# Designing a minibinder for a Sel1 repeat protein

The surface to be covered is a patch of helices and loops, mixing aromatic, aliphatic and polar side chains, on a Sel1 repeat family protein from Cyanophyceae. All structures and binding outcomes described here are computed, not measured.

Target sequence: MPNLAEGIAAFQAGDYTTAVKILKPIADCGEAEAQCIIANTYHLGLGLERNILEAVKWYKKAAEQGYGLASNNLAGIFLFGDDGIEVDRAEAKKWYKKARQGFLHTPSETYLESRFLPSSLE

Starting binder, 85 residues: MSINFEGLNSEEIQEAFEEIIEELFEIIPKLDEESAEEIEKLIEEVAEKSEILGDFVGPLTAKYILKYLEKAKKLAEKKLEKLRQ

Co-folded model of the target and the binder:
């Protein structure tokens, strides 16, 4: 039976159809990392049809378990808006605050700090 | 876990950011004042959104910021093209 690691490996290899097949049952059982990856696949349309509302539902499940990357991704969706989700700065701030409160324990959450506005703009 | 979102990484995103900003700085002085103000307002919106994000931005949120700047660049190019006609 495929496990979490096999589903993650398929995702990293770009085999999104296989990744979704492996990870969806694991996410249904409540595994937060699988839930976040399933949310990513809906967010970007990887191996399935893009669906931001589904992405938000799955991100929320992972974020409520303290998976900080999911909270960060939710903040981005509400800050910029997307199909079916209007910009909501209060909601974005809520999820960003949750991501910062120490739910982040993976190194990947820190690699894009304050680099998006080059000082050359001001 | 390490996630590769179709070639997105911090270095590639940063480089794309710098290229777009450099292009905008090159175009804006060539625009009429009203058009330049419109483009600068879009850039200010990115700055405001980035302030809300603080010190940490994940790769998917960074993709939104990049798309927003691409929109500003396309609009600036369109306005410059009209001035040359």
């Amino acid at each position: 039976m495929p496990n979490l690691a096999e589903g993650i490996a398929a995702f990293q290899a770009g085999d999104y159809t296989t990744a979704v097949k492996i990870l969806k049952p694991i996410a249904d059982c409540g595994e937060a990392e699988a839930q976040c990856i399933i949310a990513n696949t809906y967010h970007l349309g990887l191996g399935l049809e893009r669906n931001i509302l589904e992405a938000v539902k799955w991100y929320k499940k992972a974020a409520e378990q303290g998976y900080g990357l999911a909270s960060n991704n939710l903040a981005g969706i509400f800050l910029f808006g997307d199909d079916g989700i209007e910009v909501d700065r209060a909601e974005a701030k809520k999820w960003y605050k949750k991501a910062r409160q120490g739910f982040l324990h993976t190194p990947s959450e820190t690699y894009l700090e304050s680099r998006f506005l080059p000082s050359s703009l001001e | 876990m390490s996630i590769n979102f179709e070639g997105l990484n911090s270095e590639e995103i940063q480089e794309a950011f710098e290229e777009i900003i450099e292009e905008l700085f090159e175009i804006i002085p060539k625009l009429d004042e009203e058009s330049a103000e419109e483009i600068e307002k879009l850039i200010e919106e990115v700055a405001e959104k980035s302030e809300i994000l603080g010190d940490f931005v994940g790769p998917l949120t960074a993709k939104y910021i990049l798309k927003y700047l691409e929109k500003a660049k396309k609009l600036a190019e369109k306005k410059l093209e009209k001035l040359r006609q």

Each candidate makes substitutions in the baseline, the best binder so far, and is compared with it.

## The binder's helices and connecting loop

Problem: What happens when glutamine 14 in helix 1 changes to tryptophan, and loop glycine 54 to methionine?

Solution: Predicted binding is weaker. Neither the start nor this candidate can be placed reliably on the target, so contacts cannot explain why.

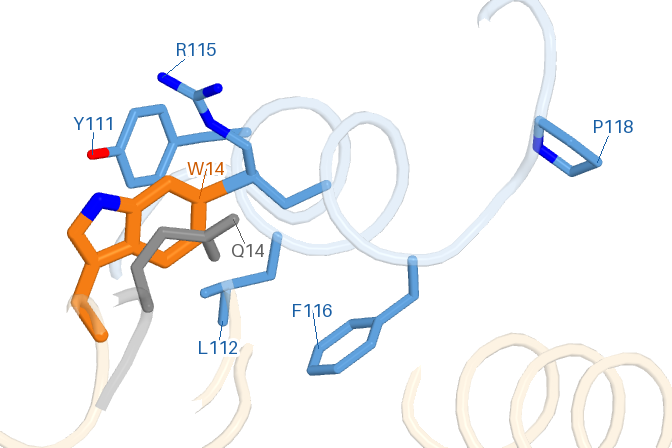
Glutamine 14 to tryptophan near target Tyr111, Arg115 and Phe116, with the old side chain gray, the new one orange and target residues blue. The close-ups each come from a single predicted structure, whose polar contacts are dashed; the description keeps to bonds found in a majority of the models.

Problem: How does lysine 49 to leucine in helix 2 fare alongside tyrosine 64 to lysine in helix 3?

Solution: The pair scores below the baseline. It moves a positive charge and removes an aromatic ring, but the binding position remains too uncertain to interpret.

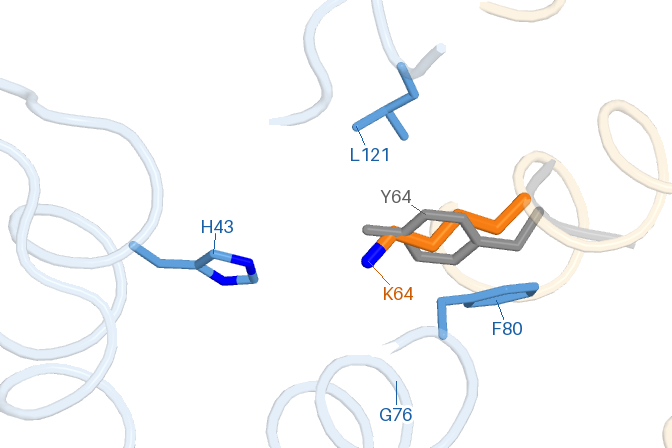
Tyrosine 64 to lysine, with the old binder overlaid on the new pose, near target His43, Gly76 and Phe80.

Problem: What about loop phenylalanine 56 to asparagine, with threonine 61 to leucine in helix 3?

Solution: These substitutions are expected to reduce affinity. Again there is no dependable complex from which to read a cause.

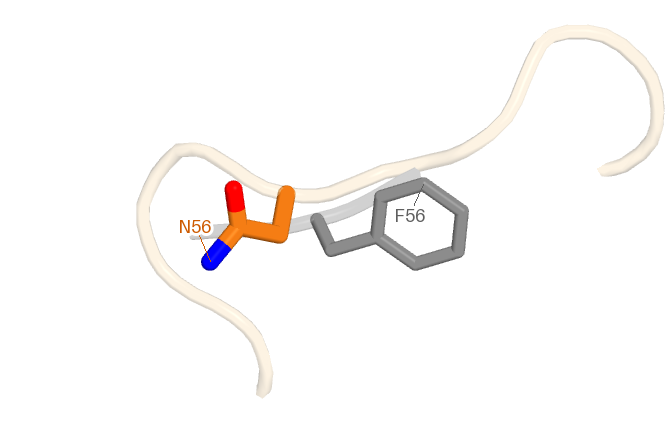
Phenylalanine 56 to asparagine in overlay, with no target residue close enough to draw.

Problem: Suppose leucine 53 in helix 2 changes to tryptophan, and loop aspartate 55 to tyrosine. What follows?

Solution: The added aromatic rings are expected to hurt. The binder's placement is still unresolved, and the start remains the baseline.

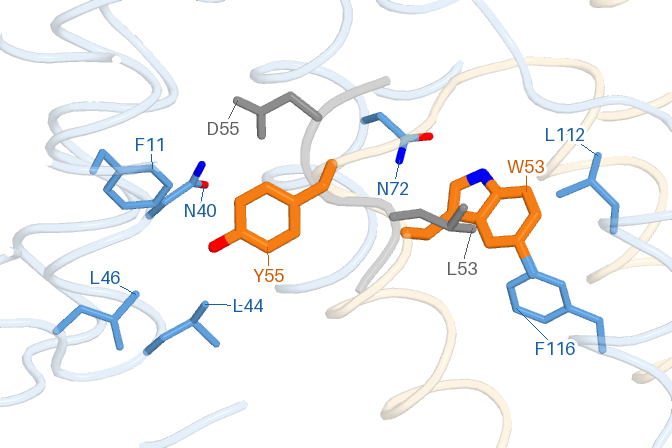
Leucine 53 to tryptophan and aspartate 55 to tyrosine in overlay, near target Asn40, Leu44 and Phe116.

Problem: What does serine 10 to leucine do in helix 1?

Solution: Predicted binding is stronger, and this candidate becomes the baseline. The binder now settles into a credible position, with its Leu10 against the target's Thr110. Replacing a small polar side chain with a larger nonpolar one plausibly gives the helix a hydrophobic foothold.

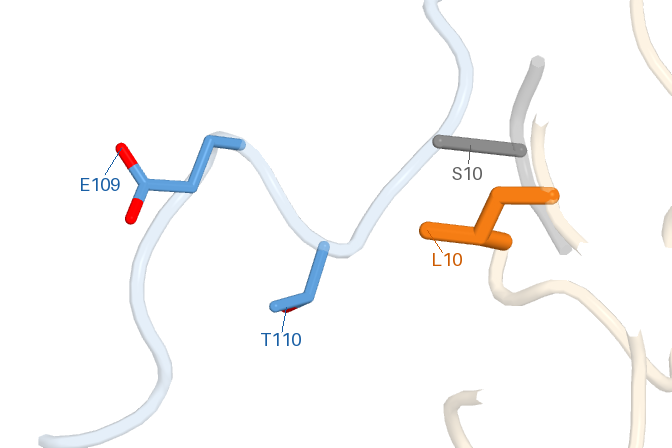
Serine 10 to leucine in overlay, beside target Glu109 and Thr110.

## Helix 3 and the stretch leading into it

Problem: With binder Leu10 in place, how does alanine 72 to valine in helix 3 compare?

Solution: It scores below the baseline, and the binding position becomes uncertain. Binder Ala72 has no consistent target contact, so the cause may be internal: valine branches near the backbone and suits helices less well than alanine.

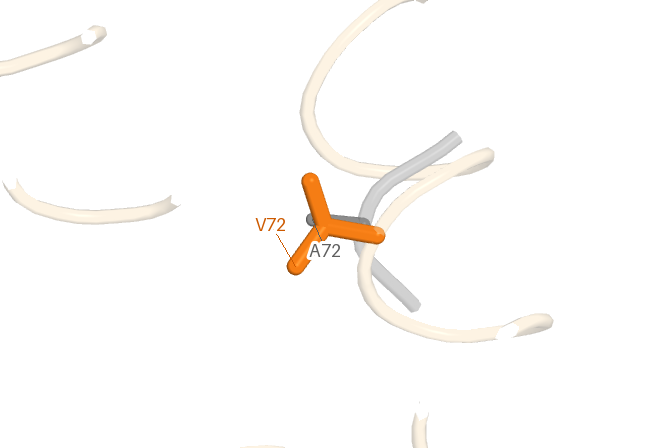
Alanine 72 to valine, with no target residue near enough to show.

Problem: What is the effect of valine 57 to asparagine, in the loop before helix 3?

Solution: Predicted binding is far weaker, with no reliable placement. In the baseline, binder Val57 and target Leu112 share a hydrogen bond between their backbones. Asparagine has the same backbone groups, so valine's shape or nonpolar character may be what holds the loop in position.

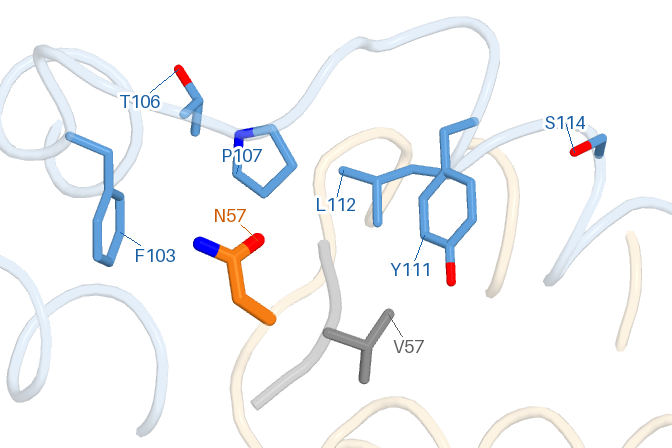
Valine 57 to asparagine near target Phe103, Tyr111 and Leu112.

Problem: How does helix 3 respond to threonine 61 to glutamine?

Solution: The substitution is expected to reduce affinity. Binder Thr61 rests against target Gly76, where the lack of a side chain allows a close approach. The longer glutamine may not fit, although its complex is too uncertain to confirm this.

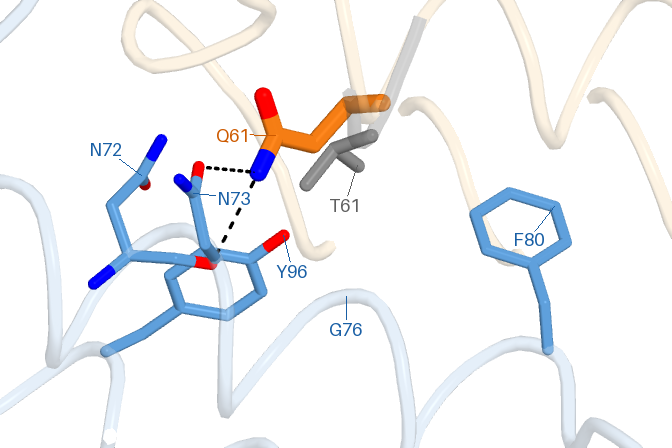
Threonine 61 to glutamine near target Asn73, Gly76 and Phe80.

Problem: What comes of lysine 49 to threonine in helix 2, with loop aspartate 55 to threonine?

Solution: The candidate scores far below the baseline and loses its defined placement. Binder Lys49 hydrogen-bonds to the backbone of target Leu79 and lies against Leu79 and Phe80, despite the like charge of target Arg89 nearby. Binder Asp55 only grazes the target. Losing lysine's reach is a plausible cause, but the substitutions are not separated.

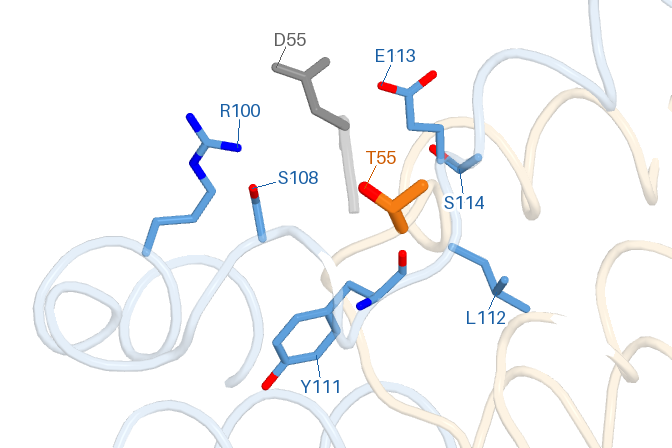
Aspartate 55 to threonine, laid onto the earlier pose, near target Arg100, Leu112 and Glu113.

## The N-terminal loop and the helical faces

Problem: How do leucine 8 to phenylalanine in the N-terminal loop and isoleucine 52 to tryptophan in helix 2 perform together?

Solution: They are expected to hurt greatly, and no convincing complex emerges. In the baseline, binder Leu8 meets target Leu44, while binder Ile52 sits against target Leu79 and Lys93. Either bulkier replacement could crowd a site already filled.

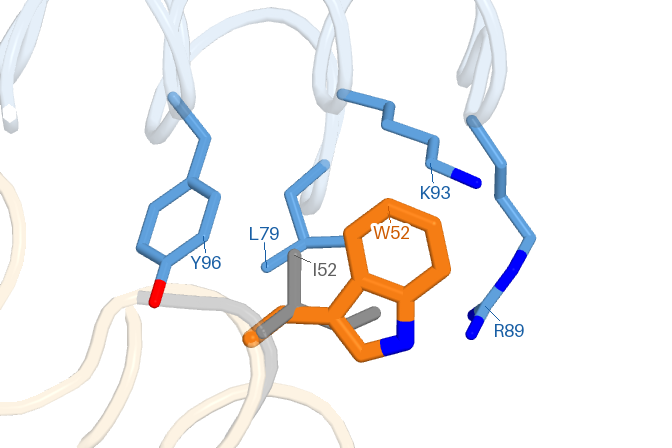
Isoleucine 52 to tryptophan near target Leu79, Arg89, Lys93 and Tyr96.

Problem: In the same N-terminal loop, what does phenylalanine 5 to isoleucine do?

Solution: Predicted binding is weaker. Binder Phe5 touches target Leu69 and Thr110, whereas isoleucine meets target Leu44. Binder Glu6 also moves to that leucine, giving up its contact with target Leu69 and its hydrogen bond to Asn73, and binder Leu8 loses its hold on target Leu44. The ring seems to keep the whole loop aligned.

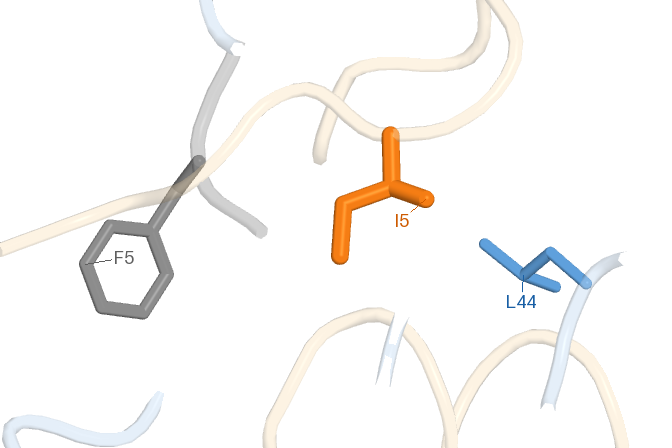
Phenylalanine 5 to isoleucine in overlay, beside target Leu44.

Problem: What follows from leucine 60 to arginine in helix 3?

Solution: It is expected to reduce affinity sharply, leaving the placement unresolved. Binder Leu60 nestles against target His43, Leu44 and Asn73. Arginine would probably have to shed water from its charged group there, with no acidic partner among those residues.

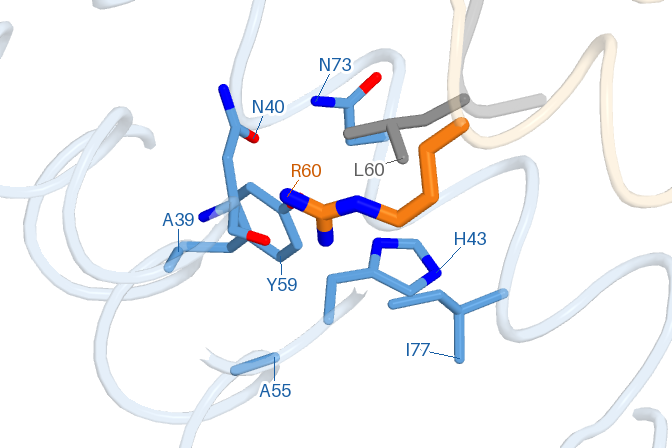
Leucine 60 to arginine, laid onto the earlier pose, near target Asn40, His43 and Asn73.

Problem: What follows from leucine 60 to methionine with tyrosine 68 to glutamate, both in helix 3?

Solution: The pair is expected to enhance affinity, and both join the baseline. Binder Met60 keeps leucine's partners and also reaches target Asn40, suggesting that a flexible, uncharged chain suits the site. Binder Glu68 lies against target Phe80, which the tyrosine only brushed. Elsewhere, binder Ile21 gains target Leu121, binder Ser50 loses target Leu117, and binder Lys49 is no longer close to target Arg89. Neither substitution can be credited alone.

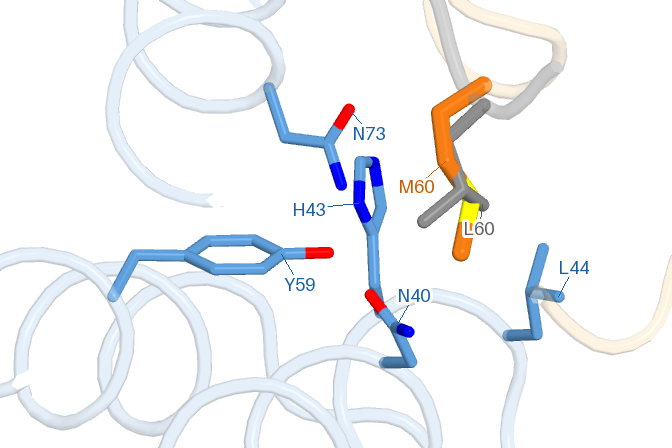
Leucine 60 to methionine near target Asn40, His43, Leu44 and Asn73.

## The connecting loop and its surroundings

Problem: How does glutamate 44 to glutamine in helix 2 fare with loop phenylalanine 56 to leucine?

Solution: The candidate scores far below the baseline and cannot be positioned reliably. Binder Glu44 has no persistent target contact, and binder Phe56 only skims target Asn72, Tyr96, Leu112 and Ser114. These contacts do not explain so large a loss.

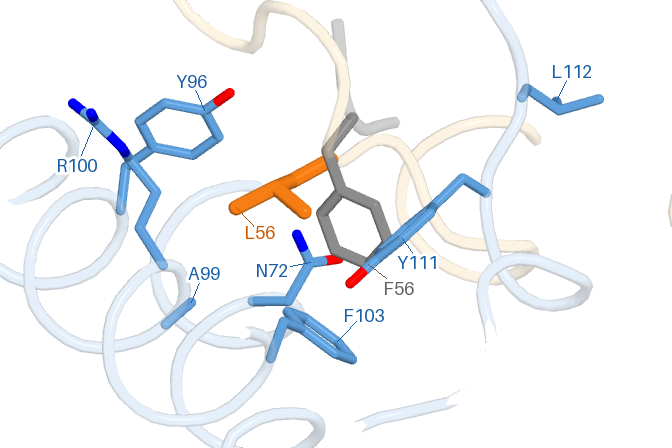
Phenylalanine 56 to leucine near target Asn72, Tyr96 and Phe103.

Problem: What if phenylalanine 56 to leucine comes with phenylalanine 25 to arginine in helix 1 and leucine 53 to alanine in helix 2?

Solution: Predicted binding is stronger, and all three are carried forward. Binder Leu56 fits against target Tyr96, Arg100 and Phe103 and makes a backbone hydrogen bond with target Asn72. Binder position 53 trades contact with target Leu79 and a backbone hydrogen bond to Tyr96 for packing against Tyr96. Binder Arg25 merely grazes target Ser120, whereas the phenylalanine rested on Leu121.

Nearby, binder Asp55 gains a salt bridge to target Arg100, and binder Ile52 reaches target Arg89 and Tyr96. Binder Phe17, Met60 and Thr61 lose target Phe116, Asn40 and Gly76, respectively. Smaller side chains may let the loop sit closer, but since Leu56 appears in both this binder and the previous one, its value seems to depend on the accompanying substitutions.

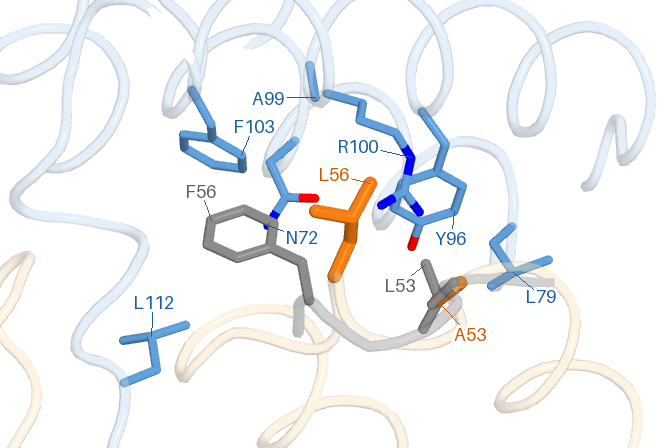
Phenylalanine 56 to leucine and leucine 53 to alanine near target Leu79, Tyr96, Arg100 and Phe103.

Problem: What is the result of arginine 25 to serine in helix 1 and tyrosine 64 to leucine in helix 3?

Solution: Together they are expected to hurt. Binder Tyr64 hydrogen-bonds to target His43 and Asp82 and also contacts Gly76, Ile77 and Phe80; leucine keeps only Phe80. The binder shifts, gaining contacts through its Leu10 and Asp55 but losing others through Glu6, Leu8 and Lys49. Binder position 25 goes from marginal contact to none that lasts, so losing tyrosine's ring and hydroxyl is the likelier cause.

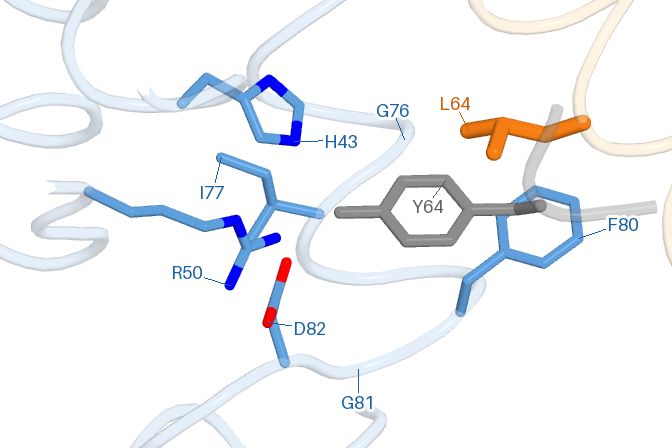
Tyrosine 64 to leucine near target His43, Phe80 and Asp82.

Problem: How does loop glutamate 6 to lysine perform with lysine 49 to leucine and isoleucine 52 to alanine in helix 2?

Solution: Predicted binding is far weaker, without a trustworthy complex. In the baseline, binder Glu6 touches target Asn40 and Leu69, binder Lys49 bonds to the backbone of target Leu79, and binder Ile52 lies among target Leu79, Arg89, Lys93 and Tyr96. The reversed charge, missing hydrogen-bond donor and reduced packing could each contribute.

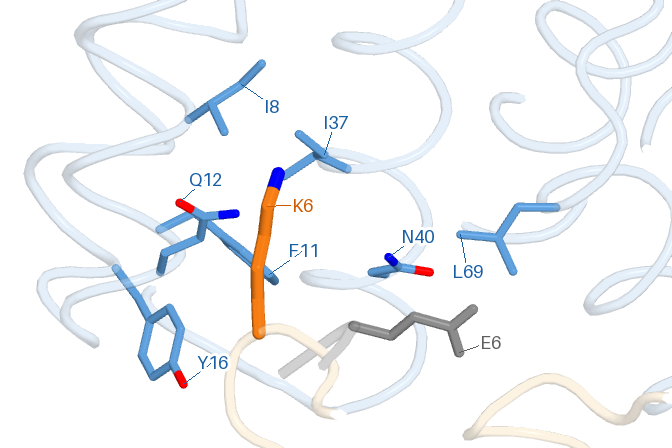
Glutamate 6 to lysine, laid onto the earlier pose, near target Phe11, Asn40 and Leu69.

Problem: What do isoleucine 21 to methionine in helix 1 and serine 50 to methionine in helix 2 do?

Solution: They score above the baseline and are kept. Binder Met21 retains the contact with target Leu121. Binder Met50 lies against target Pro118 and Leu121, whereas serine only brushed Leu117 and Pro118. Added nonpolar contact may outweigh binder Lys49 again approaching target Arg89, though neither methionine is tested alone.

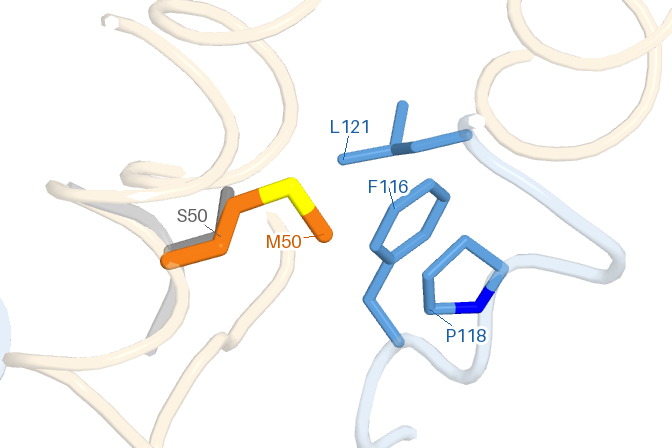
Serine 50 to methionine near target Phe116, Pro118 and Leu121.

## The whole interface

This last candidate is the best overall, with far stronger predicted binding than the start and a confidently modelled interface.

Final binder: MSINFEGLNLEEIQEAFEEIMEELREIIPKLDEESAEEIEKLIEEVAEKMEIAGDLVGPMTAKYILKELEKAKKLAEKKLEKLRQ

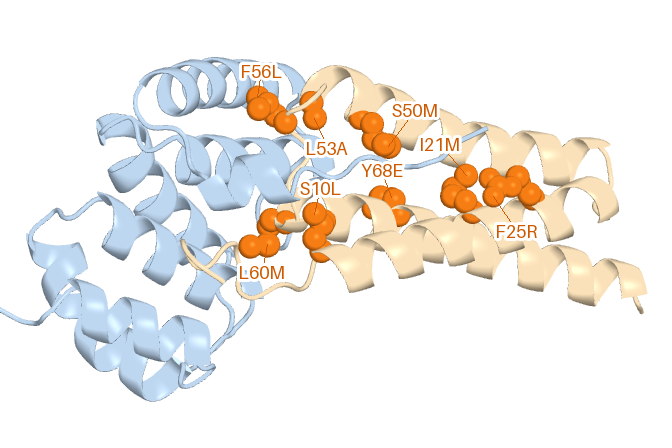
The final complex, with the target pale blue, the binder pale orange and side chains that differ from the start as orange spheres.

The predictions favor nonpolar cover for the target's loop around Phe116, Pro118 and Leu121, supplied by binder Leu10, Ile13, Phe17, Met21 and Met50. Against target Tyr96 they favor the binder's aliphatic Ile52, Ala53 and Leu56 in combination. Beside these, acidic binder Asp55 pairs with target Arg100 and Arg115, and binder Val57 now shares a backbone hydrogen bond with target Phe116.

On the binder's helix 3, they favor an uncharged, flexible chain at 60, facing target His43 and Leu44, a compact residue at 61, and tyrosine at 64 to bond with target His43 and Asp82. They also favor keeping an aromatic ring at binder position 5 and lysine at 49, which reaches the backbone of target Leu79.

The predictions disfavor arginine at binder position 60, asparagine at 57, glutamine at 61, isoleucine at 5 and valine at 72. Bulky aromatics at 8 and 52, and replacements at 49 or 64, also look best avoided, although that evidence comes only from combined substitutions.